# Mutating a minibinder against carbonic anhydrase

The target is a bacterial carbonic anhydrase.

Target sequence: MRTEFAHTLAIYCSDGRFAPACERFIQQTLGEEWFDRFVVPGGAAWLPLDVLTVWENHVARRHIGFLIEAHGVRRVILIAHQQCGFYEQLRLTPEQTVNRQVEDLRTAIRFLQEEHPGIAVEAYYLRVADGQPIFERVQASLFGHAEGSVGNNSPYSVFAQEPDVCPGG

Starting binder sequence: SAQRERIVAEVREELAKYGPSEAELRRNIREVLAAVESDEYGNSHYLFLFRISGRSVIFSLKV

The predicted pose of the binder on its target:
Amino acid sequence: MRTEFAHTLAIYCSDGRFAPACERFIQQTLGEEWFDRFVVPGGAAWLPLDVLTVWENHVARRHIGFLIEAHGVRRVILIAHQQCGFYEQLRLTPEQTVNRQVEDLRTAIRFLQEEHPGIAVEAYYLRVADGQPIFERVQASLFGHAEGSVGNNSPYSVFAQEPDVCPGG
Amino acid sequence: SAQRERIVAEVREELAKYGPSEAELRRNIREVLAAVESDEYGNSHYLFLFRISGRSVIFSLKV
Repeated sequence: MRTEFAHTLAIYCSDGRFAPACERFIQQTLGEEWFDRFVVPGGAAWLPLDVLTVWENHVARRHIGFLIEAHGVRRVILIAHQQCGFYEQLRLTPEQTVNRQVEDLRTAIRFLQEEHPGIAVEAYYLRVADGQPIFERVQASLFGHAEGSVGNNSPYSVFAQEPDVCPGG
Repeated sequence: SAQRERIVAEVREELAKYGPSEAELRRNIREVLAAVESDEYGNSHYLFLFRISGRSVIFSLKV
């Protein structure tokens, strides 16, 4: 049994159809024999803020932030997968669904890098072709790097002290 | 290189479906090549999201 902390964190969906393939990819292709896991329904989909899921977003961010800080995580691996139930409930076309998943992964990368300067973050999209898993690397900065939103430092963040009450599920 | 030229041709063929400007084509091609050529992990599959005339286009690439 190893006694030191892992310095890699993997974030992916708990869907049993895809999770074993994610584990194998991380271990065999990405070469990570030892890593921490944050595995929930939707995986990294909870990292971007969404007004409909604000409580889940904050919970996910707290858990992931704890692992990163307490375990000295230096590499984060995000994996989204095809036919994800979280995204299918949004009633989008298949093309719109993949677009949303990719946008969410890119937002998650930027969030993690902003919150944890110097951390390496990489993202993948898992699809199945001819019964075989295919992991496609997703790029965070294809559209004009660092050309994110203009509100990086909101002038109103100080006055927006929300109550410490989680909205009900 | 032959791989570089194949990637350029593949991106042009896919994006042509959406009527991009030459500037849009060159920008997207440059970013795809940069992503593939800078990949320190040797990935063979990539997924790109392009913005063409206000539309989001998903493109899968195998190298």

All structures and changes in binding described here are computed predictions, not measurements.

## Round 1: N43D

Q: How does N43D affect affinity for the target?

A: Predicted affinity falls sharply. The binder's loop residue Asn43 grazes target Phe25, Tyr124 and Arg137, and with aspartate no reliable complex emerges. A charge may be poorly tolerated beside those aromatic rings. The starting design remains the template, the best design so far.

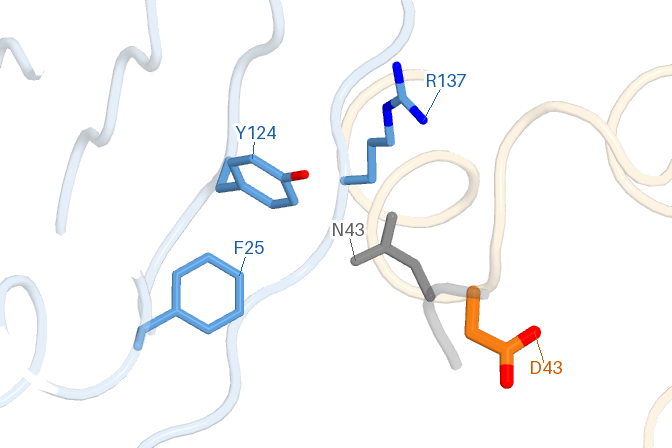
N43D overlaid on the template's pose, with the old side chain gray, the new one orange, and target Phe25, Tyr124 and Arg137 blue. Throughout, dashed lines are the polar contacts of just the one model drawn; the text follows the consensus of the predictions, so the two can differ.

## Round 2: E13R+S60R

Q: Is E13R+S60R favourable or unfavourable for binding?

A: Neither; it is predicted to be neutral and is not kept. Binder position 13, in helix 1, makes no lasting contact either way. On strand 2, Arg60 replaces serine's hydrogen bond to target Glu136 with a salt bridge, but sits near the target's like-charged Arg127.

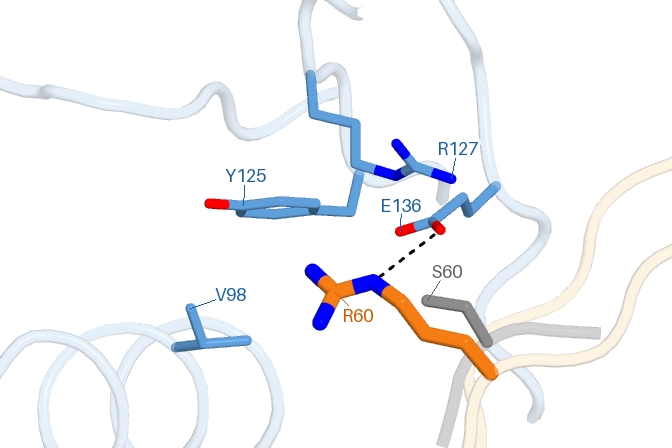
S60R beside target Tyr125, Arg127 and Glu136.

## Round 3: R51Y

Q: Does R51Y raise, lower or preserve binding?

A: It preserves predicted binding, and the template stands. On binder strand 1, Arg51 forms a salt bridge with target Glu103 and rests against Phe143. Tyrosine hydrogen-bonds to Glu103 instead, apparently an even trade.

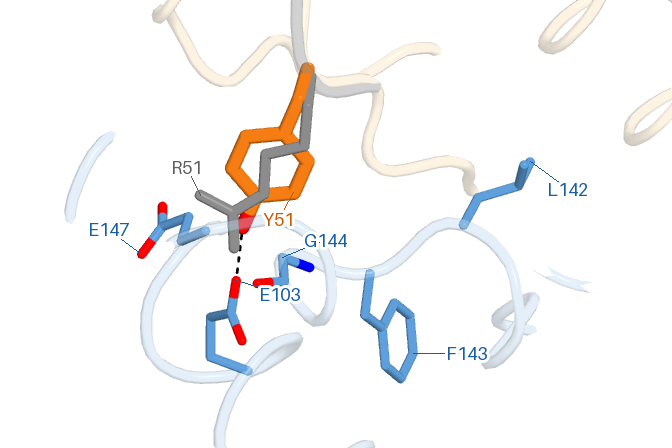
R51Y beside target Glu103 and Phe143.

## Round 4: A35P

Q: What does A35P do to affinity?

A: Computed affinity drops steeply. Binder Ala35 lies against target Gln139, while the proline variant has no dependable pose. Proline lacks a backbone amide hydrogen and probably disrupts helix 2, where it sits.

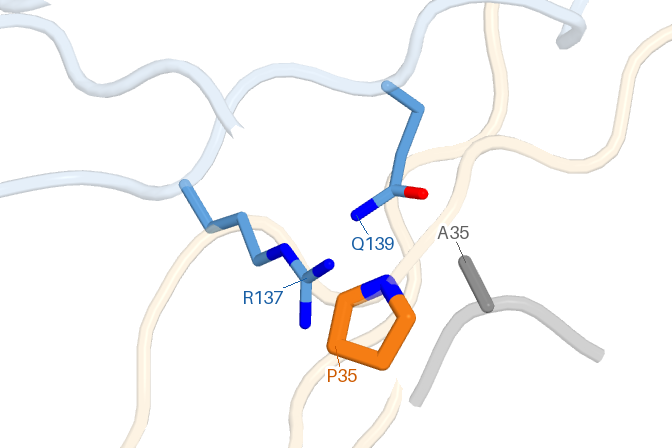
A35P overlaid on the template's pose, near target Arg137 and Gln139.

## Round 5: E31D

Q: Does E31D favour binding?

A: It looks neutral in the prediction and is set aside. On binder helix 2, either acid touches target Leu142, so shortening the side chain seems to cost nothing.

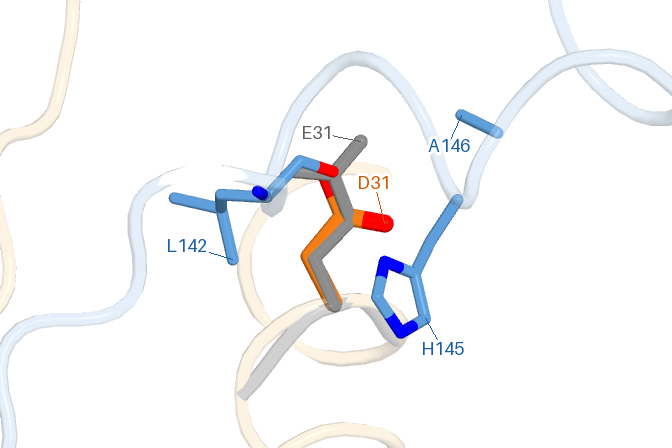
E31D near target Leu142, His145 and Ala146.

## Round 6: D39Q+R55L

Q: Is binding raised, lowered or preserved by D39Q+R55L?

A: Predicted binding is lowered. The binder's loop loses the salt bridge from Asp39 to target Arg137, and the pose moves. Position 55, on binder strand 2, has no stable contact before or after. The lost charge pair may matter, but neither mutation is tested alone.

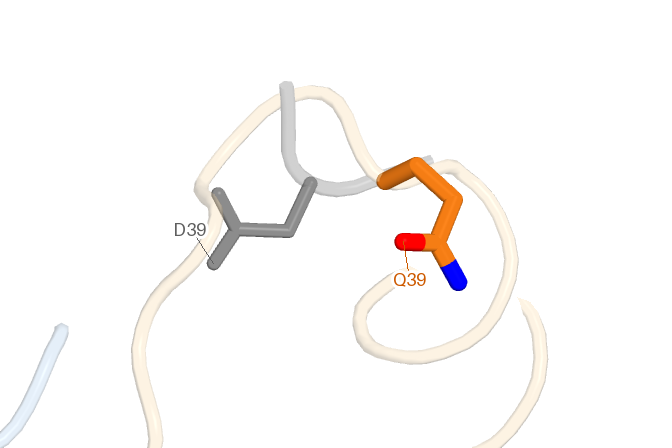
D39Q, with no target residue near enough to draw.

## Round 7: I58V+S60R

Q: How does affinity respond to I58V+S60R?

A: No discernible change is predicted, so neither mutation is kept. On binder strand 2, Ile58 reaches target Val98, Asn99 and Val102, whereas the smaller valine reaches only Val98. Binder Arg60 again pairs with target Glu136 beside Arg127. A loss and a gain could be cancelling.

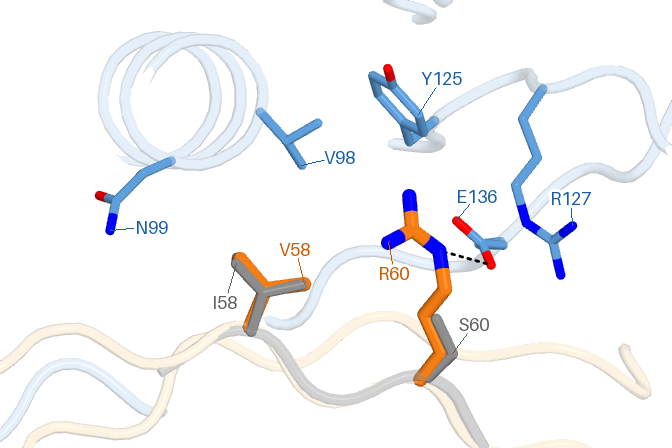
I58V+S60R beside target Val98, Asn99, Arg127 and Glu136.

## Round 8: N28A+N43L

Q: Is N28A+N43L favourable or unfavourable?

A: It is predicted to be favourable and becomes the template. Binder position 28, in helix 2, makes no regular contact either way. Leu43 settles against target Phe25 and Arg137, which asparagine only brushed. This hydrophobic packing plausibly helps, though it is not isolated. The gain comes even as binder Asp39 and Arg51 lose their salt bridges.

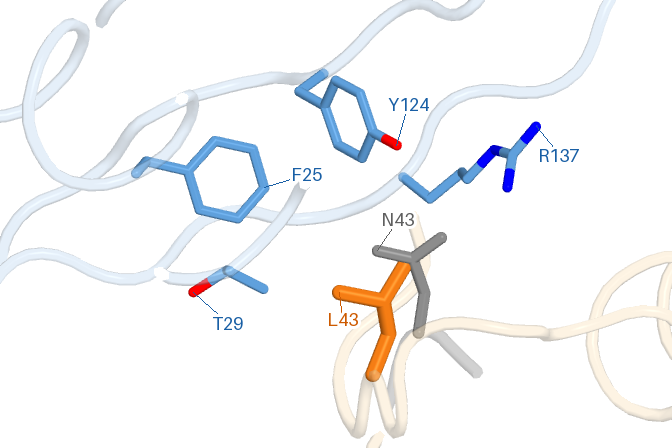
N43L among target Phe25, Thr29, Tyr124 and Arg137.

## Round 9: F48M+L49V

Q: Does F48M+L49V raise, lower or preserve binding?

A: It greatly lowers modelled binding. On binder strand 1, Met48 retains phenylalanine's contact with target Gln139. Leu49 lies against target Val102, Glu103 and Arg106; valine covers only Val102, with a backbone hydrogen bond to Arg106. The binder shifts, and its Tyr41 leaves target Glu122. Either mutation could be responsible.

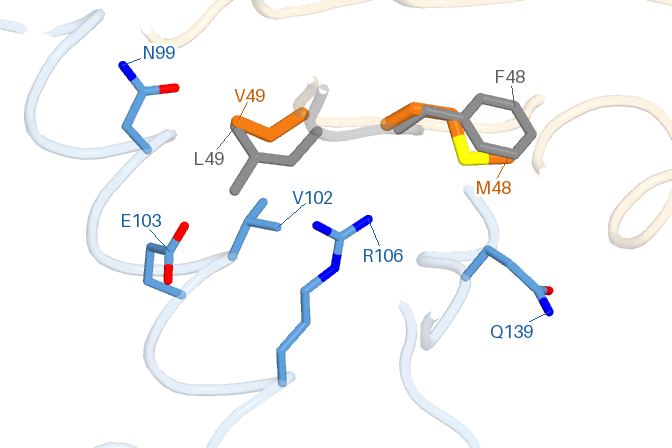
F48M+L49V near target Val102, Glu103, Arg106 and Gln139.

## Round 10: F48W

Q: What is the effect of F48W on affinity?

A: Predicted affinity decreases. Tryptophan still meets target Gln139, but neighbouring binder Leu49 loses its packing against target Arg106. The larger ring may unsettle the strand, despite a new backbone hydrogen bond from binder Leu47 to target Gln139.

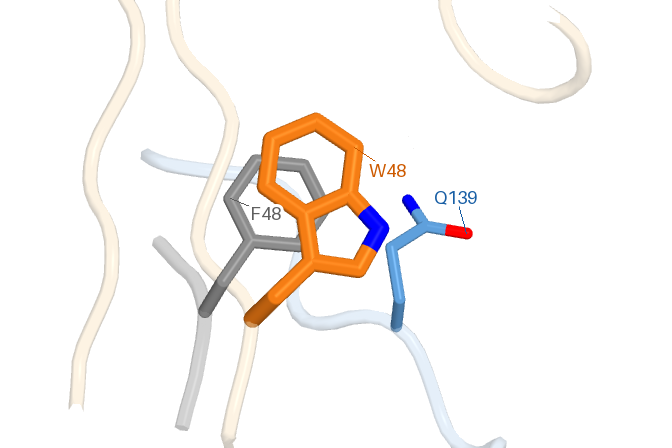
F48W beside target Gln139.

## Round 11: I58T

Q: Is I58T favourable for binding?

A: It is predicted to be strongly unfavourable. Binder Ile58 covers Val98, Asn99 and Val102 on a target helix, and the threonine variant cannot be placed with confidence. Similarly sized valine is tolerated alongside S60R, so polarity is the likelier problem.

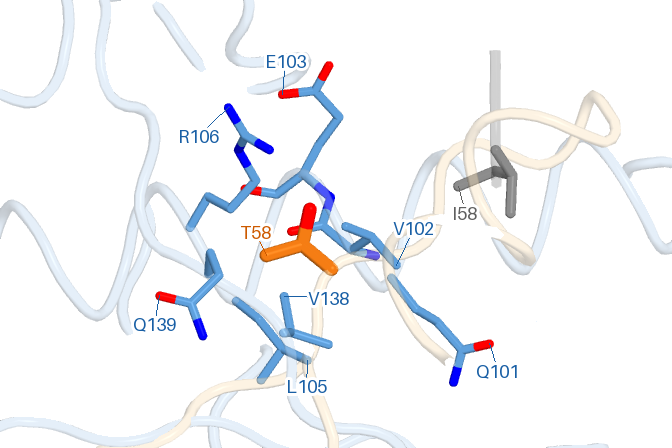
I58T overlaid on the template's pose, with target Val102, Leu105 and Arg106.

## Round 12: S60E

Q: Does S60E strengthen, weaken or preserve binding?

A: Computed binding is preserved, and the template is unchanged. Binder Glu60 exchanges serine's hydrogen bond to target Glu136 for a salt bridge with target Arg127. Repulsion from Glu136 may offset that attraction.

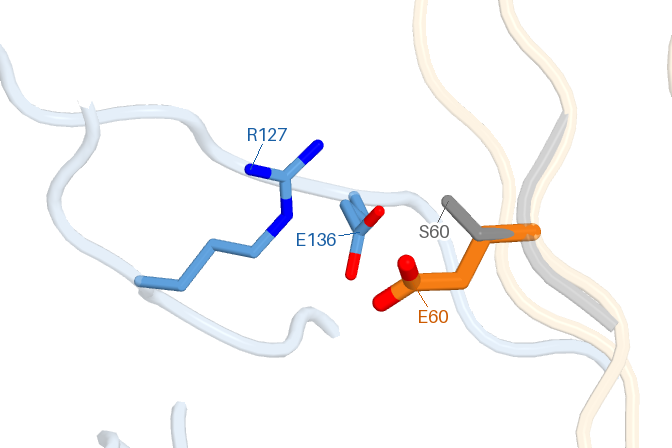
S60E beside target Arg127 and Glu136.

## Round 13: R27I+R51Y

Q: How does R27I+R51Y affect affinity?

A: Expected affinity stays about level, and the pair is dropped. On binder helix 2, Arg27 leans on target Phe143, which isoleucine only skims. Binder position 51 leaves target Asn153 to hydrogen-bond with Glu103 and touch His145 and Ala146, with no evident net benefit.

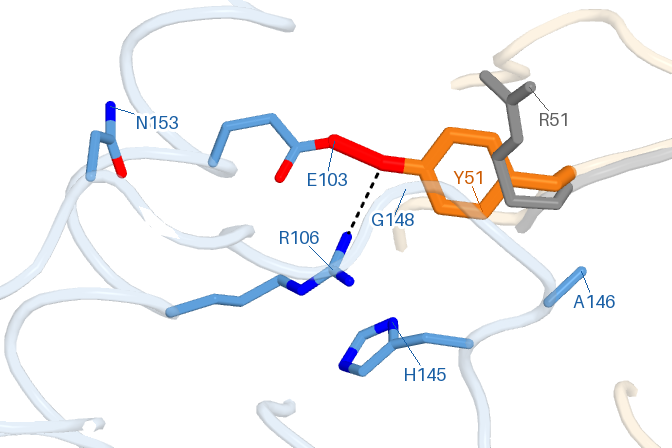
R51Y near target Glu103, His145, Ala146 and Asn153.

## Round 14: S60R

Q: Is S60R alone favourable or unfavourable?

A: The prediction is favourable, and S60R joins the template. A salt bridge to target Glu136 replaces serine's hydrogen bond, presumably outweighing repulsion from target Arg127. The same bridge brings no gain in rounds 2 and 7, where the accompanying mutations or the earlier template may have masked it.

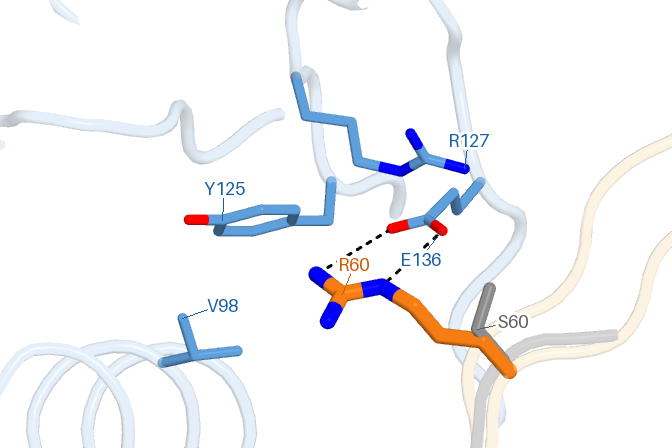
S60R beside target Val98, Tyr125, Arg127 and Glu136.

## Round 15: Y41L+L43M

Q: Does Y41L+L43M raise, lower or preserve binding?

A: It lowers predicted binding. In the binder's loop, Leu41 keeps contact with target Leu30 but loses tyrosine's hydrogen bonds to target Arg75 and Glu122. Binder Met43 adds target Tyr124 and Phe135 to leucine's contacts, and binder Asp39 regains its salt bridge. The lost hydrogen bonds seem the likelier cause, though methionine may contribute.

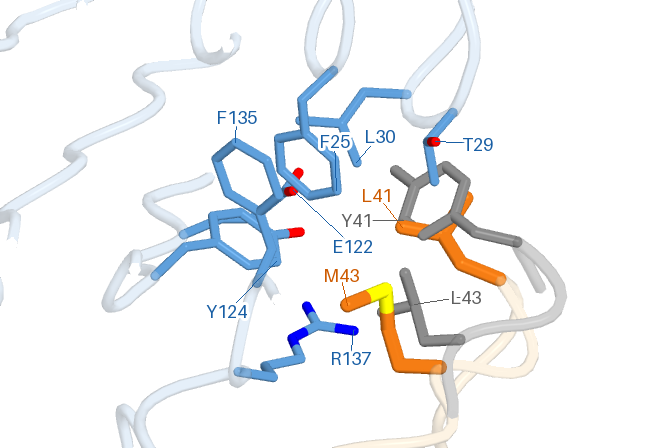
Y41L+L43M among target Phe25, Leu30, Glu122, Tyr124 and Phe135.

## Round 16: E31Q

Q: What does E31Q do to affinity?

A: No clear effect is computed, so the template stays. Binder Glu31 now only grazes target Gln139 and Ser141, while glutamine rests on target Leu142. Any benefit may be balanced by binder Leu49 losing its hold on target Arg106.

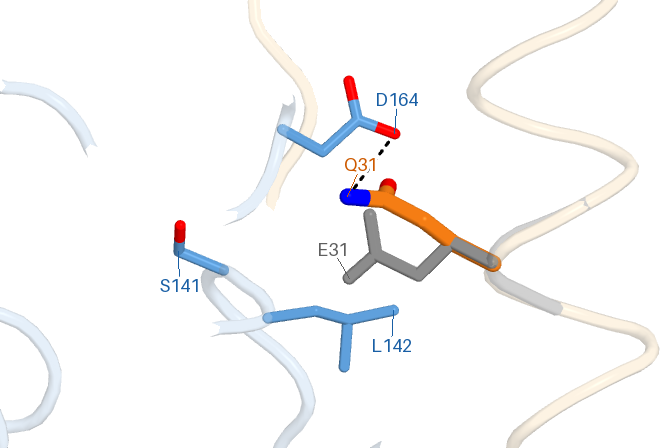
E31Q near target Ser141 and Leu142.

## Round 17: E31I+L43A

Q: Is E31I+L43A favourable or unfavourable?

A: It is strongly unfavourable in the prediction. Binder Ile31 reaches target Leu142, but Ala43 loses target Phe25 and scarcely meets Arg137. The pose moves, and binder Tyr41 loses its hydrogen bonds. Since position 31 tolerates other mutations, removing leucine's bulk is the more probable cause.

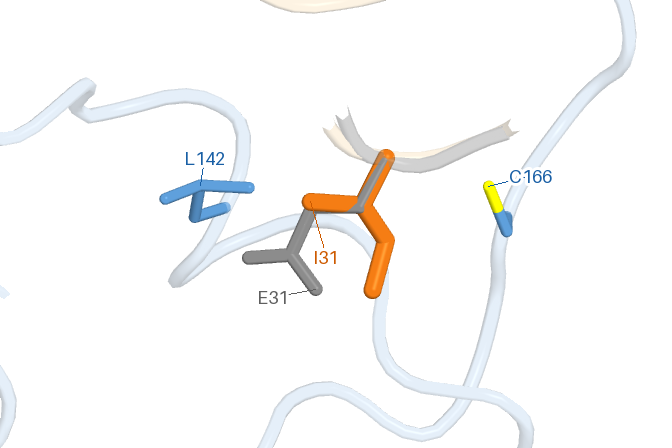
E31I near target Leu142 and Cys166.

## The final design: N28A+N43L+S60R

The best design is the template from round 14, which has a confidently modelled interface and is predicted to bind far better than the start.

Final binder sequence: SAQRERIVAEVREELAKYGPSEAELRRAIREVLAAVESDEYGLSHYLFLFRISGRSVIFRLKV

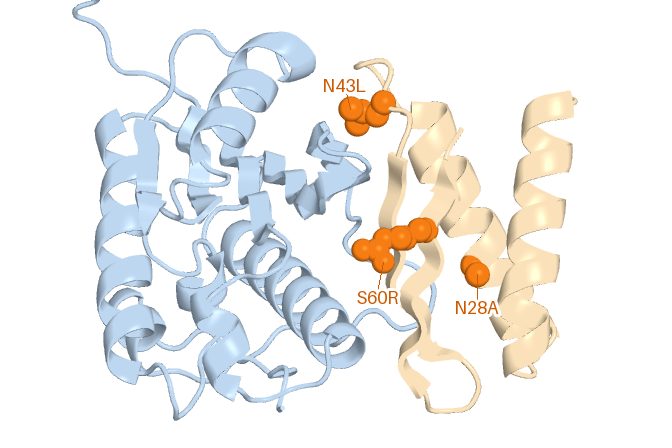
The final complex, with the target pale blue, the binder pale orange and the N28A+N43L+S60R side chains as orange spheres.

## What this target wants

The predictions favour a binder whose strand 1 pairs with the backbone of target Arg137 through His45 and Leu47. Alongside, they favour keeping binder Phe48 against target Gln139, and hydrophobic Leu47, Leu49 and Ile58 around target Val102. At binder position 60, arginine facing target Glu136 does best, at least with N28A+N43L present.

In the binder's loop, the favoured combination is leucine at 43, against target Phe25, and a hydrogen-bonding tyrosine at 41, facing target Arg75 and Glu122. Both preferences rest largely on paired mutations. Binder positions 31 and 51 appear more forgiving.

The predictions argue against aspartate at binder position 43, proline at 35, polar threonine at 58 and bulky tryptophan at 48. Shrinking Leu43 or Leu49 also looks risky, although each is tested only alongside another mutation.